Scientist: The target is a YbaB/EbfC family nucleoid-associated protein from Micromonosporaceae: MTGPKFDFEDIVKTALSYRDQMAAARSELERALITGRSEDGTVTVLCNGMGRVSAVKVDPRVFDERDRDKLQQAILEAIRAAGTNAGNLVGQRMGEVEVSLS

The starting nanobody, numbered sequentially like the target, is: QVQLQESGGGLVQAGSSLRLACAATGSILSVYDVGWYRQAPGKQRGMVAIIYSVGSTNYADSVKGRFTISRDNAKNTVYLQMNSLKPEDTATYYCHAEEWKLLENVFDSDDYWGQGTQVTVSS

Structure prediction before any mutation:
């Protein structure tokens, strides 16, 4: 009968559980649909949990305004918001893994 | 199919607080990005606050520190707590909900608007 510090089977079981939970978290993040929207609401960016952008939606009123600087600012705001939201999701999923291992 | 019902608007004096509520029927609001937008006469509609389905929030600069958006999943309702109201906050406030989907490799969204509730702040 081995003591806790020499219980190799428990160490391996914990490591395999961590590997499996990390893989599941990564897969969930890759499939996630995450948005970011500009302050004026005219631009929305869609990305996944890894930050890969897959769609952009622009409100048609932008073209009536014909204001390039305002549109460029809205695009930047939407991209930054999407990135922040993706980062928050990563933090949530990594916190769940830490809790399940304790 | 989703219907949004807004409440909590009214006439108040500057410095007062109001809480707007956006209740949904026909779907679970927690899977949506839900935002409050406002439009004053002669201005374009702009975002006030948004709570994303992932739980993050964002605010227009003009309301940061004064307004708080929150979600109560048990009541299927999103709130906008508006503190320290100013006359420039006078507007029609609209609730907006949007869900993005990937279907057969096509990204698409469905969105829904409430009918609006008037907030009037007197000096």
């Amino acid at each position: 009968m081995t003591g806790p510090k020499f219980d190799f089977e428990d160490i391996v079981k914990t490591a395999l559980s961590y590997r499996d939970q990390m893989a599941a978290a990564r897969s969930e993040l890759e499939r996630a649909l995450i948005t970011g929207r500009s302050e004026d609401g005219t631009v929305t960016v869609l990305c996944n949990g890894m930050g890969r952008v897959s769609a952009v939606k622009v409100d048609p009123r932008v073209f009536d305004e014909r204001d390039r600087d305002k549109l460029q600012q809205a695009i930047l705001e939407a991209i930054r918001a999407a990135g922040t939201n993706a980062g928050n999701l990563v933090g949530q999923r990594m916190g769940e893994v830490e809790v399940s291992l304790s | 199919q989703v219907q949004l019902q807004e409440s909590g608007g009214g006439l108040v004096q500057a410095g007062s607080s109001l809480r707007l509520a956006c209740a949904a029927t026909g779907s679970i609001l927690s899977v949506y990005d839900v935002g409050w937008y406002r439009q004053a006469p002669g201005k374009q509609r702009g975002m006030v606050a948004i709570i994303y389905s992932v739980g993050s929030t964002n605010y227009a600069d003009s309301v940061k520190g004064r307004f708080t958006i929150s979600r109560d999943n048990a009541k299927n309702t999103v709130y906008l707590q508006m503190n320290s109201l100013k006359p420039e906050d006078t507007a029609t406030y609209y609730c907006h909900a949007e869900e993005w989907k990937l279907l057969e490799n096509v990204f698409d969204s469905d969105d829904y608007w409430g009918q609006g509730t008037q907030v009037t702040v007197s000096s």

Colleague: Every structure and binding outcome here is predicted, not measured.

Scientist: How does the nanobody's E98R+F107Q variant fare against the parent sequence?

Colleague: It is predicted to fare far worse, with no reliable binding arrangement. In the parent's CDR3, E98 forms salt bridges with target R37 and K57, while F107 rests against target L33, L46 and S54. Charge repulsion and lost hydrophobic contact could both contribute.

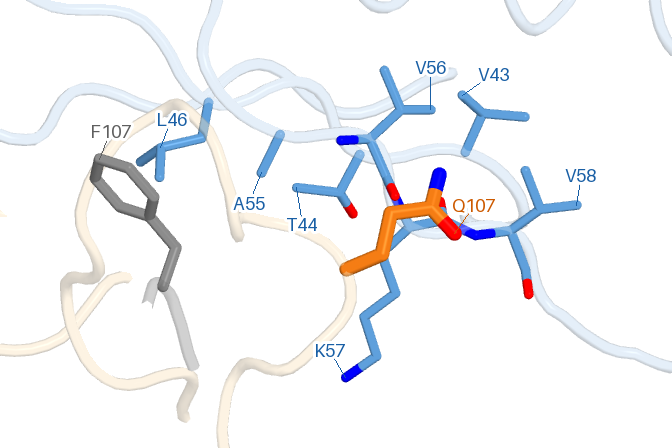
F107Q, overlaid on the earlier design's pose, is shown near target T44, L46, A55 and K57, with the old side chain gray, the new one orange and target residues blue. Throughout, dashed lines are the polar contacts of just the one model drawn; the text goes by what most predictions agree on, which may be fewer bonds.

Scientist: Would Y52S in CDR2 mature affinity?

Colleague: No, predicted affinity erodes sharply, and the pose becomes uncertain. Binder Y52 lies against target T35, G36 and N85 and hydrogen-bonds to the backbone of target R37. Serine is probably too short to span that surface between strand and helix.

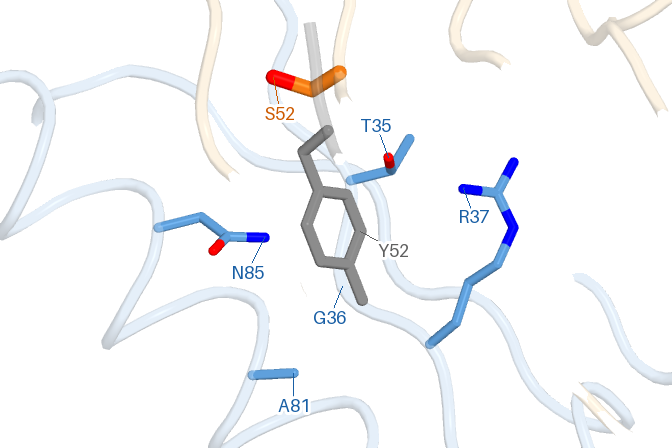
Y52S is shown with target T35, G36, R37 and N85.

Scientist: If D33S+Y52L+S56D were built, would it beat the parent?

Colleague: Probably not; it is expected to fall far short, without a dependable pose. Besides removing the tyrosine, it alters binder D33 in CDR1, which hydrogen-bonds to target T35, and binder S56 in CDR2, which hydrogen-bonds to target N85 and N88. The blame can't be divided among them.

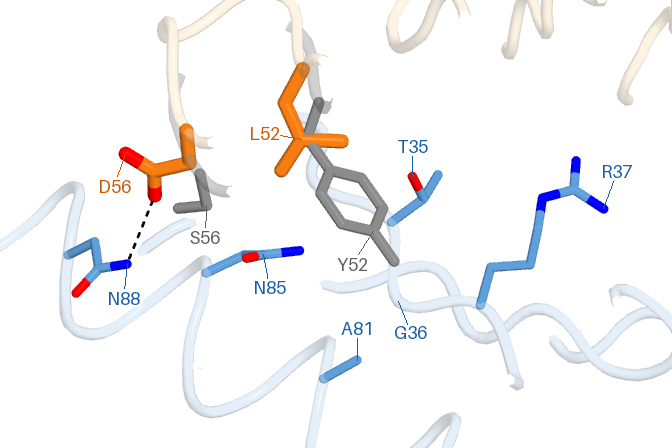
Y52L and S56D are shown with target T35, R37, N85 and N88.

Scientist: How does Y52L+W100E compare?

Colleague: Far worse in the prediction, and its placement is unresolved. Binder W100 in CDR3 normally covers target T35, T44, L46, A55 and K57. Glutamate might seem to suit the lysine, but it offers little to that broad strand surface, and Y52 is lost too.

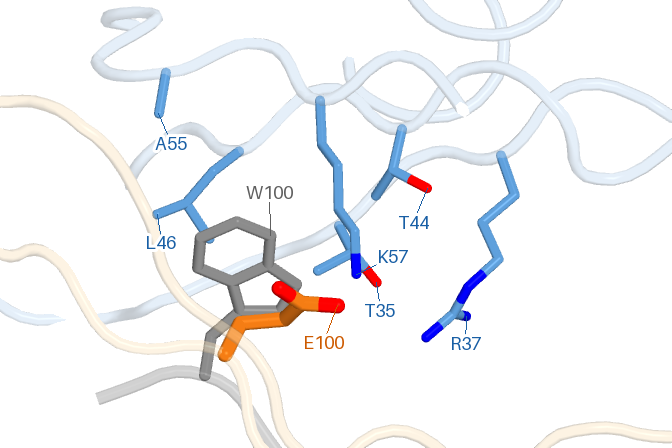
W100E is shown with target T35, T44, L46, A55 and K57.

Scientist: Does F107W+S109D count as affinity-maturing?

Colleague: No, computed affinity erodes. Binder W107 keeps phenylalanine's partners, adds target A55 and hydrogen-bonds to the backbone of target S54. Binder D109 turns serine's hydrogen bond with target K57 into a salt bridge. These richer contacts don't explain the decline, so the parent stays.

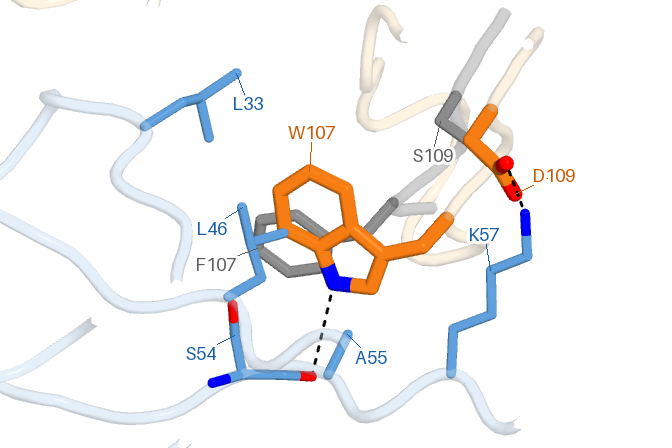
F107W and S109D are shown with target L33, L46, S54, A55 and K57.

Scientist: Would a nanobody with E98D+L102V+F107Y outdo the parent?

Colleague: Probably not; they're predicted to be about even, so the edits aren't kept. Binder D98 retains both salt bridges, and V102 settles against target L33, which leucine only grazed. Binder Y107 keeps the old ring's contacts and adds target A55. Together, these conservative edits seem to be tolerated.

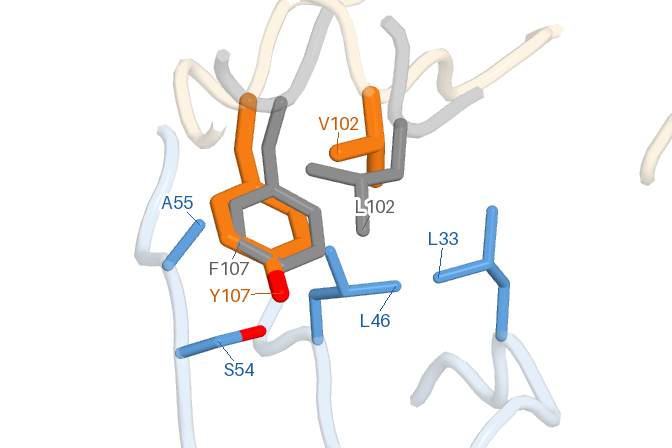
F107Y and L102V are shown with target L33, L46, S54 and A55.

Scientist: How does Y32N in CDR1 fare?

Colleague: It is predicted to fare better, and it joins the parent sequence. Neither tyrosine nor asparagine holds a lasting contact with the target here, so the contacts leave the gain unexplained.

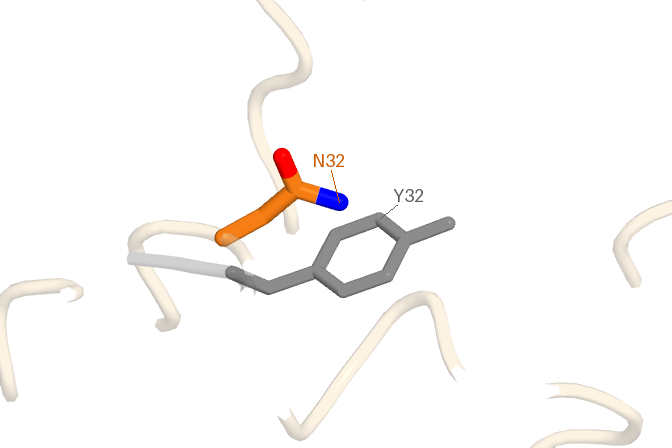
Y32N is shown with no target residue close enough to draw.

Scientist: Would Y52R+F107L mature affinity?

Colleague: No, modelled affinity drops steeply, and no trustworthy pose emerges. Both binder rings go at once. Arginine would bring positive charge near target R37, while leucine would offer less surface to target L33, L46 and S54. Either might matter.

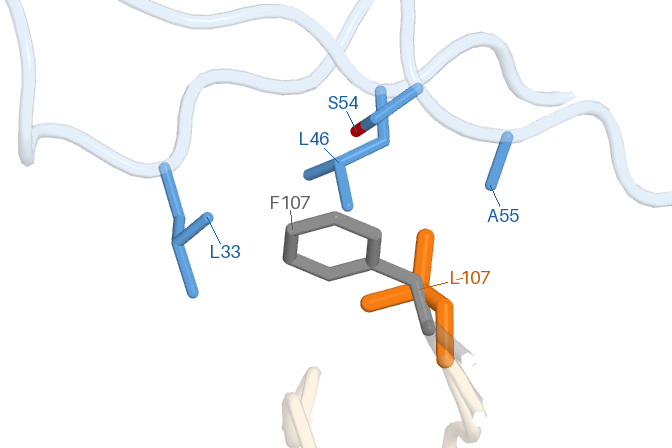
F107L is shown with target L33, L46, S54 and A55.

Scientist: Assuming Y52W+F107Y+D111L were built, would it bind better?

Colleague: Probably not; it is predicted to fall far short. The pose shifts, and binder W52 keeps target T35 and N85 but loses G36 and the R37 backbone bond. Binder Y107 loses target L33. In CDR3, L111 gives up aspartate's salt bridge to target K57, though binder D108 forms one instead. Binder M47, I50 and V54 also lose contacts. Tryptophan may fit poorly, but the trial doesn't isolate it.

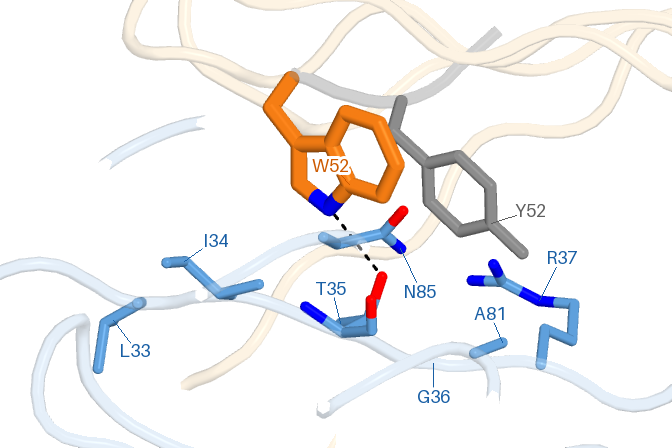
Y52W is shown with target T35, G36, R37 and N85.

Scientist: How does Y52L do alone?

Colleague: Far worse, by prediction. Of tyrosine's target partners, leucine keeps only N85. Binder Y37 loses its hydrogen bond to target R37, and binder V54 and S56 lose their hold on target N85. New hydrogen bonds from binder M47 to target E39 and binder N58 to target N85 don't compensate. Hydrophobicity alone seems insufficient at this position.

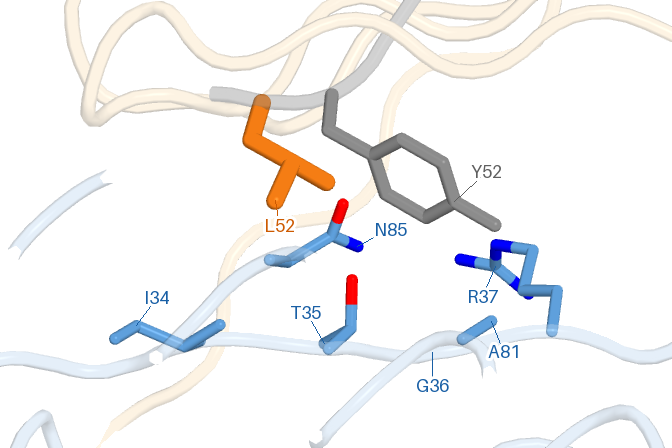
Y52L is shown with target T35, G36, R37 and N85.

Scientist: Is D33Q an affinity-maturing edit?

Colleague: No, predicted affinity stays about flat, so the parent stands. Glutamine preserves the hydrogen bond to target T35, suggesting that this bond needs no negative charge. Binder N32 also gains contacts with target L33 and T35, without evident benefit.

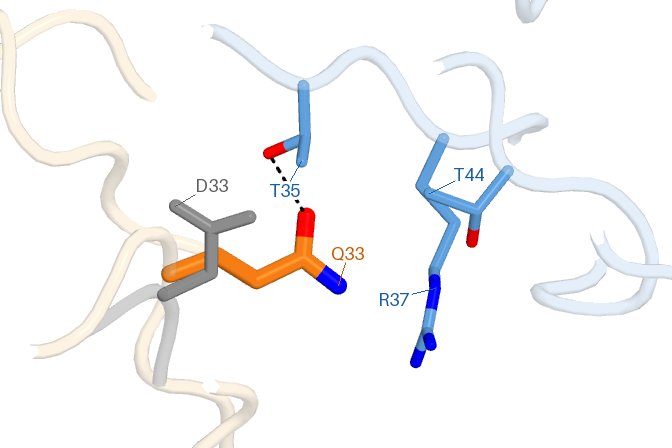
D33Q is shown with target T35, R37 and T44.

Scientist: Would Y52W+E98L+F107T beat the parent?

Colleague: Probably not; it is expected to trail far behind, with no credible pose. Binder L98 cannot form salt bridges with target R37 and K57, T107 has no ring to lay on target L33 and L46, and W52 lacks tyrosine's hydroxyl. Any of these could contribute.

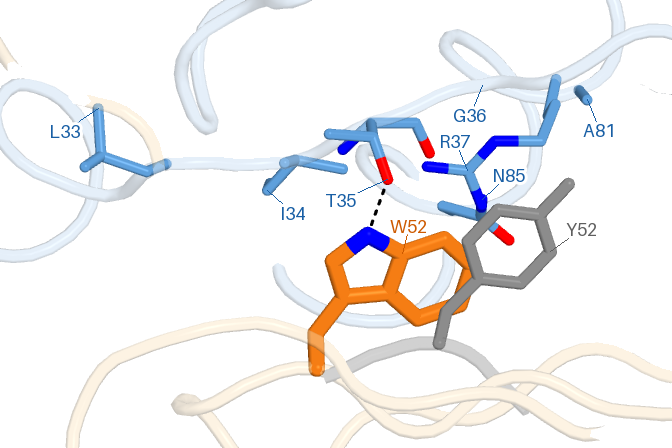
Y52W is shown with target T35, G36, R37 and N85.

Scientist: How does F107Y+D108E fare?

Colleague: Better in the prediction, and both edits enter the parent sequence. Binder Y107 meets target L33, L46 and S54 just as phenylalanine does, while neither acid at binder position 108 engages the target consistently. The contacts don't account for the gain, and neither edit can claim it alone.

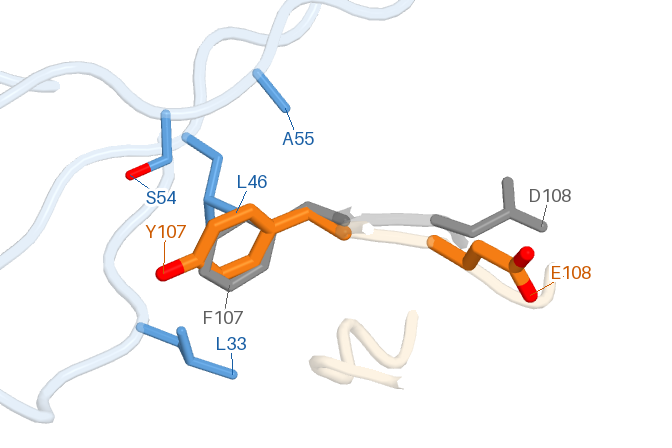
F107Y and D108E are shown with target L33, L46, S54 and A55.

Scientist: Would V54I in CDR2 mature affinity?

Colleague: No, computed affinity stays about level, and valine remains. Both binder residues sit against N85 and L89 on the target's helix and bond to target Q92 through their backbone. The extra carbon apparently adds little.

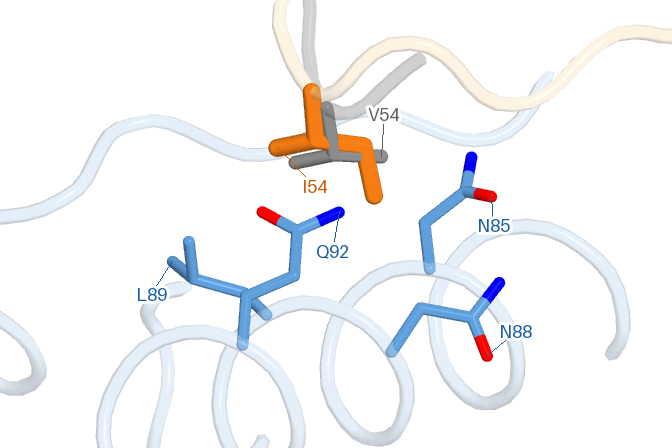
V54I is shown with target N85, N88, L89 and Q92.

Scientist: If S56T+Y59E+H96D were built, would it beat the parent?

Colleague: Most likely, yes, according to the prediction, and all three are carried forward. Binder T56 hydrogen-bonds to target N85 and N88, where the current parent's serine reaches only N85. Binder E59 loses tyrosine's faint contact with target E39, and D96, like histidine, only brushes target R37. Elsewhere, binder D33 gains a salt bridge to target R37, and binder N32 engages target L33 and T35. The credit belongs to the set.

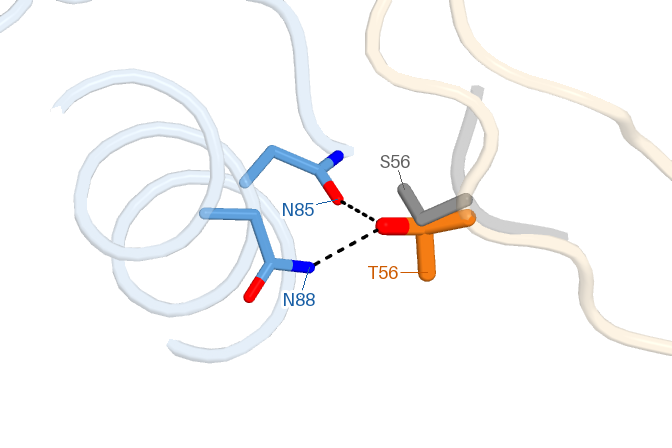
S56T is shown with target N85 and N88.

Scientist: How does N32Y+V54I+L103I compare?

Colleague: It is predicted to fare about equally, so the parent is unchanged. Binder Y32 gives up asparagine's contacts with target L33 and T35, I54 loses target L89, and position 103 stays unengaged. Binder D33 loses its salt bridge, T56 touches target N88 without bonding, and binder D61 gains a backbone bond to target E39. The level outcome suggests the lost contacts aren't indispensable.

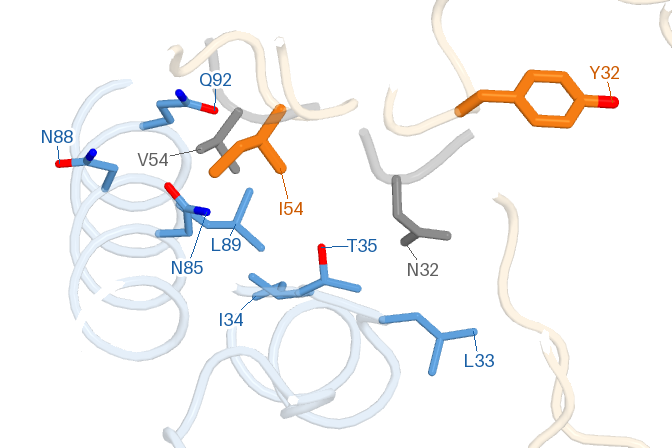
V54I and N32Y are shown with target L33, T35, N85 and L89.

Scientist: Would T56S mature affinity?

Colleague: No, predicted affinity erodes, so threonine stays. Serine keeps the bond to target N85 but loses N88. Binder N32's contacts and D33's salt bridge also vanish, while binder D61 gains contact with target E39. This isolates threonine's contribution in this parent; its methyl group may help orient the hydroxyl toward both asparagines.

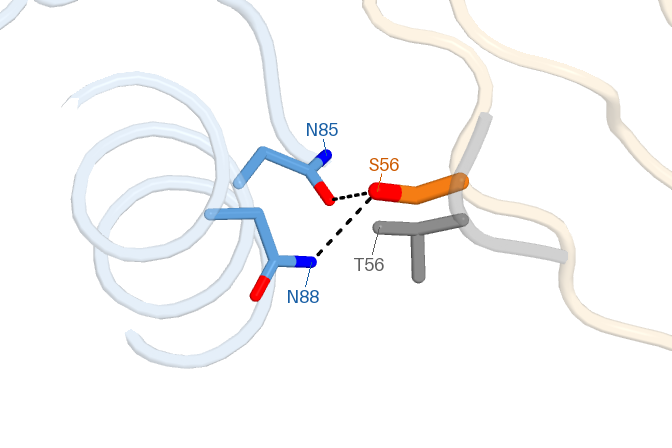
T56S is shown with target N85 and N88.

Scientist: Which design comes out best overall?

Colleague: The one carrying Y32N+S56T+Y59E+H96D+F107Y+D108E, predicted to bind far better than the start through a confidently modelled interface: QVQLQESGGGLVQAGSSLRLACAATGSILSVNDVGWYRQAPGKQRGMVAIIYSVGTTNEADSVKGRFTISRDNAKNTVYLQMNSLKPEDTATYYCDAEEWKLLENVYESDDYWGQGTQVTVSS

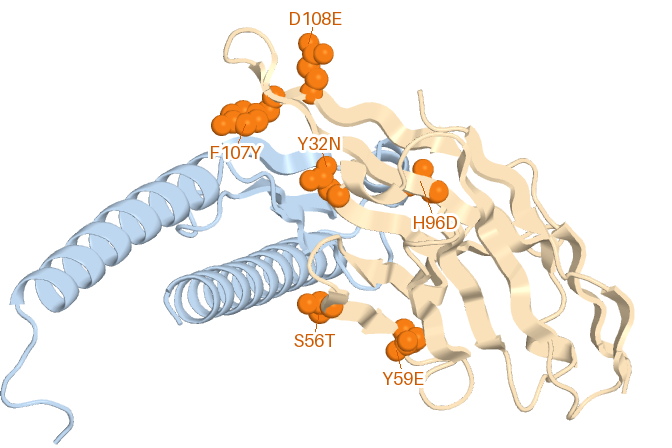
The whole final complex is shown with the target pale blue, the binder pale orange and side chains that differ from the start as orange spheres.

Scientist: What does this target want from a binder?

Colleague: The predictions favor aromatic side chains against its strands, acids near its basic residues and hydrogen bonds to its helix. Binder Y52 has the clearest support, spanning target T35, G36 and N85 while bonding to the R37 backbone. Binder W100 covers the surface around target T44, L46 and A55, and tyrosine or phenylalanine at binder position 107 covers target L33, L46 and S54.

Binder E98 and D111 pair with target R37 and K57, and binder D33 with target T35 and R37. Along the helix, the predictions favor threonine at binder position 56 for target N85 and N88, and accept valine or isoleucine at binder position 54.

Above all, they argue against replacing binder Y52. Removing the ring at binder position 100 or 107, or the acid at 98 or 111, also looks unfavorable, though those edits appear only in combinations. Added contacts alone are a poor guide, since F107W+S109D gains them and still lowers predicted affinity.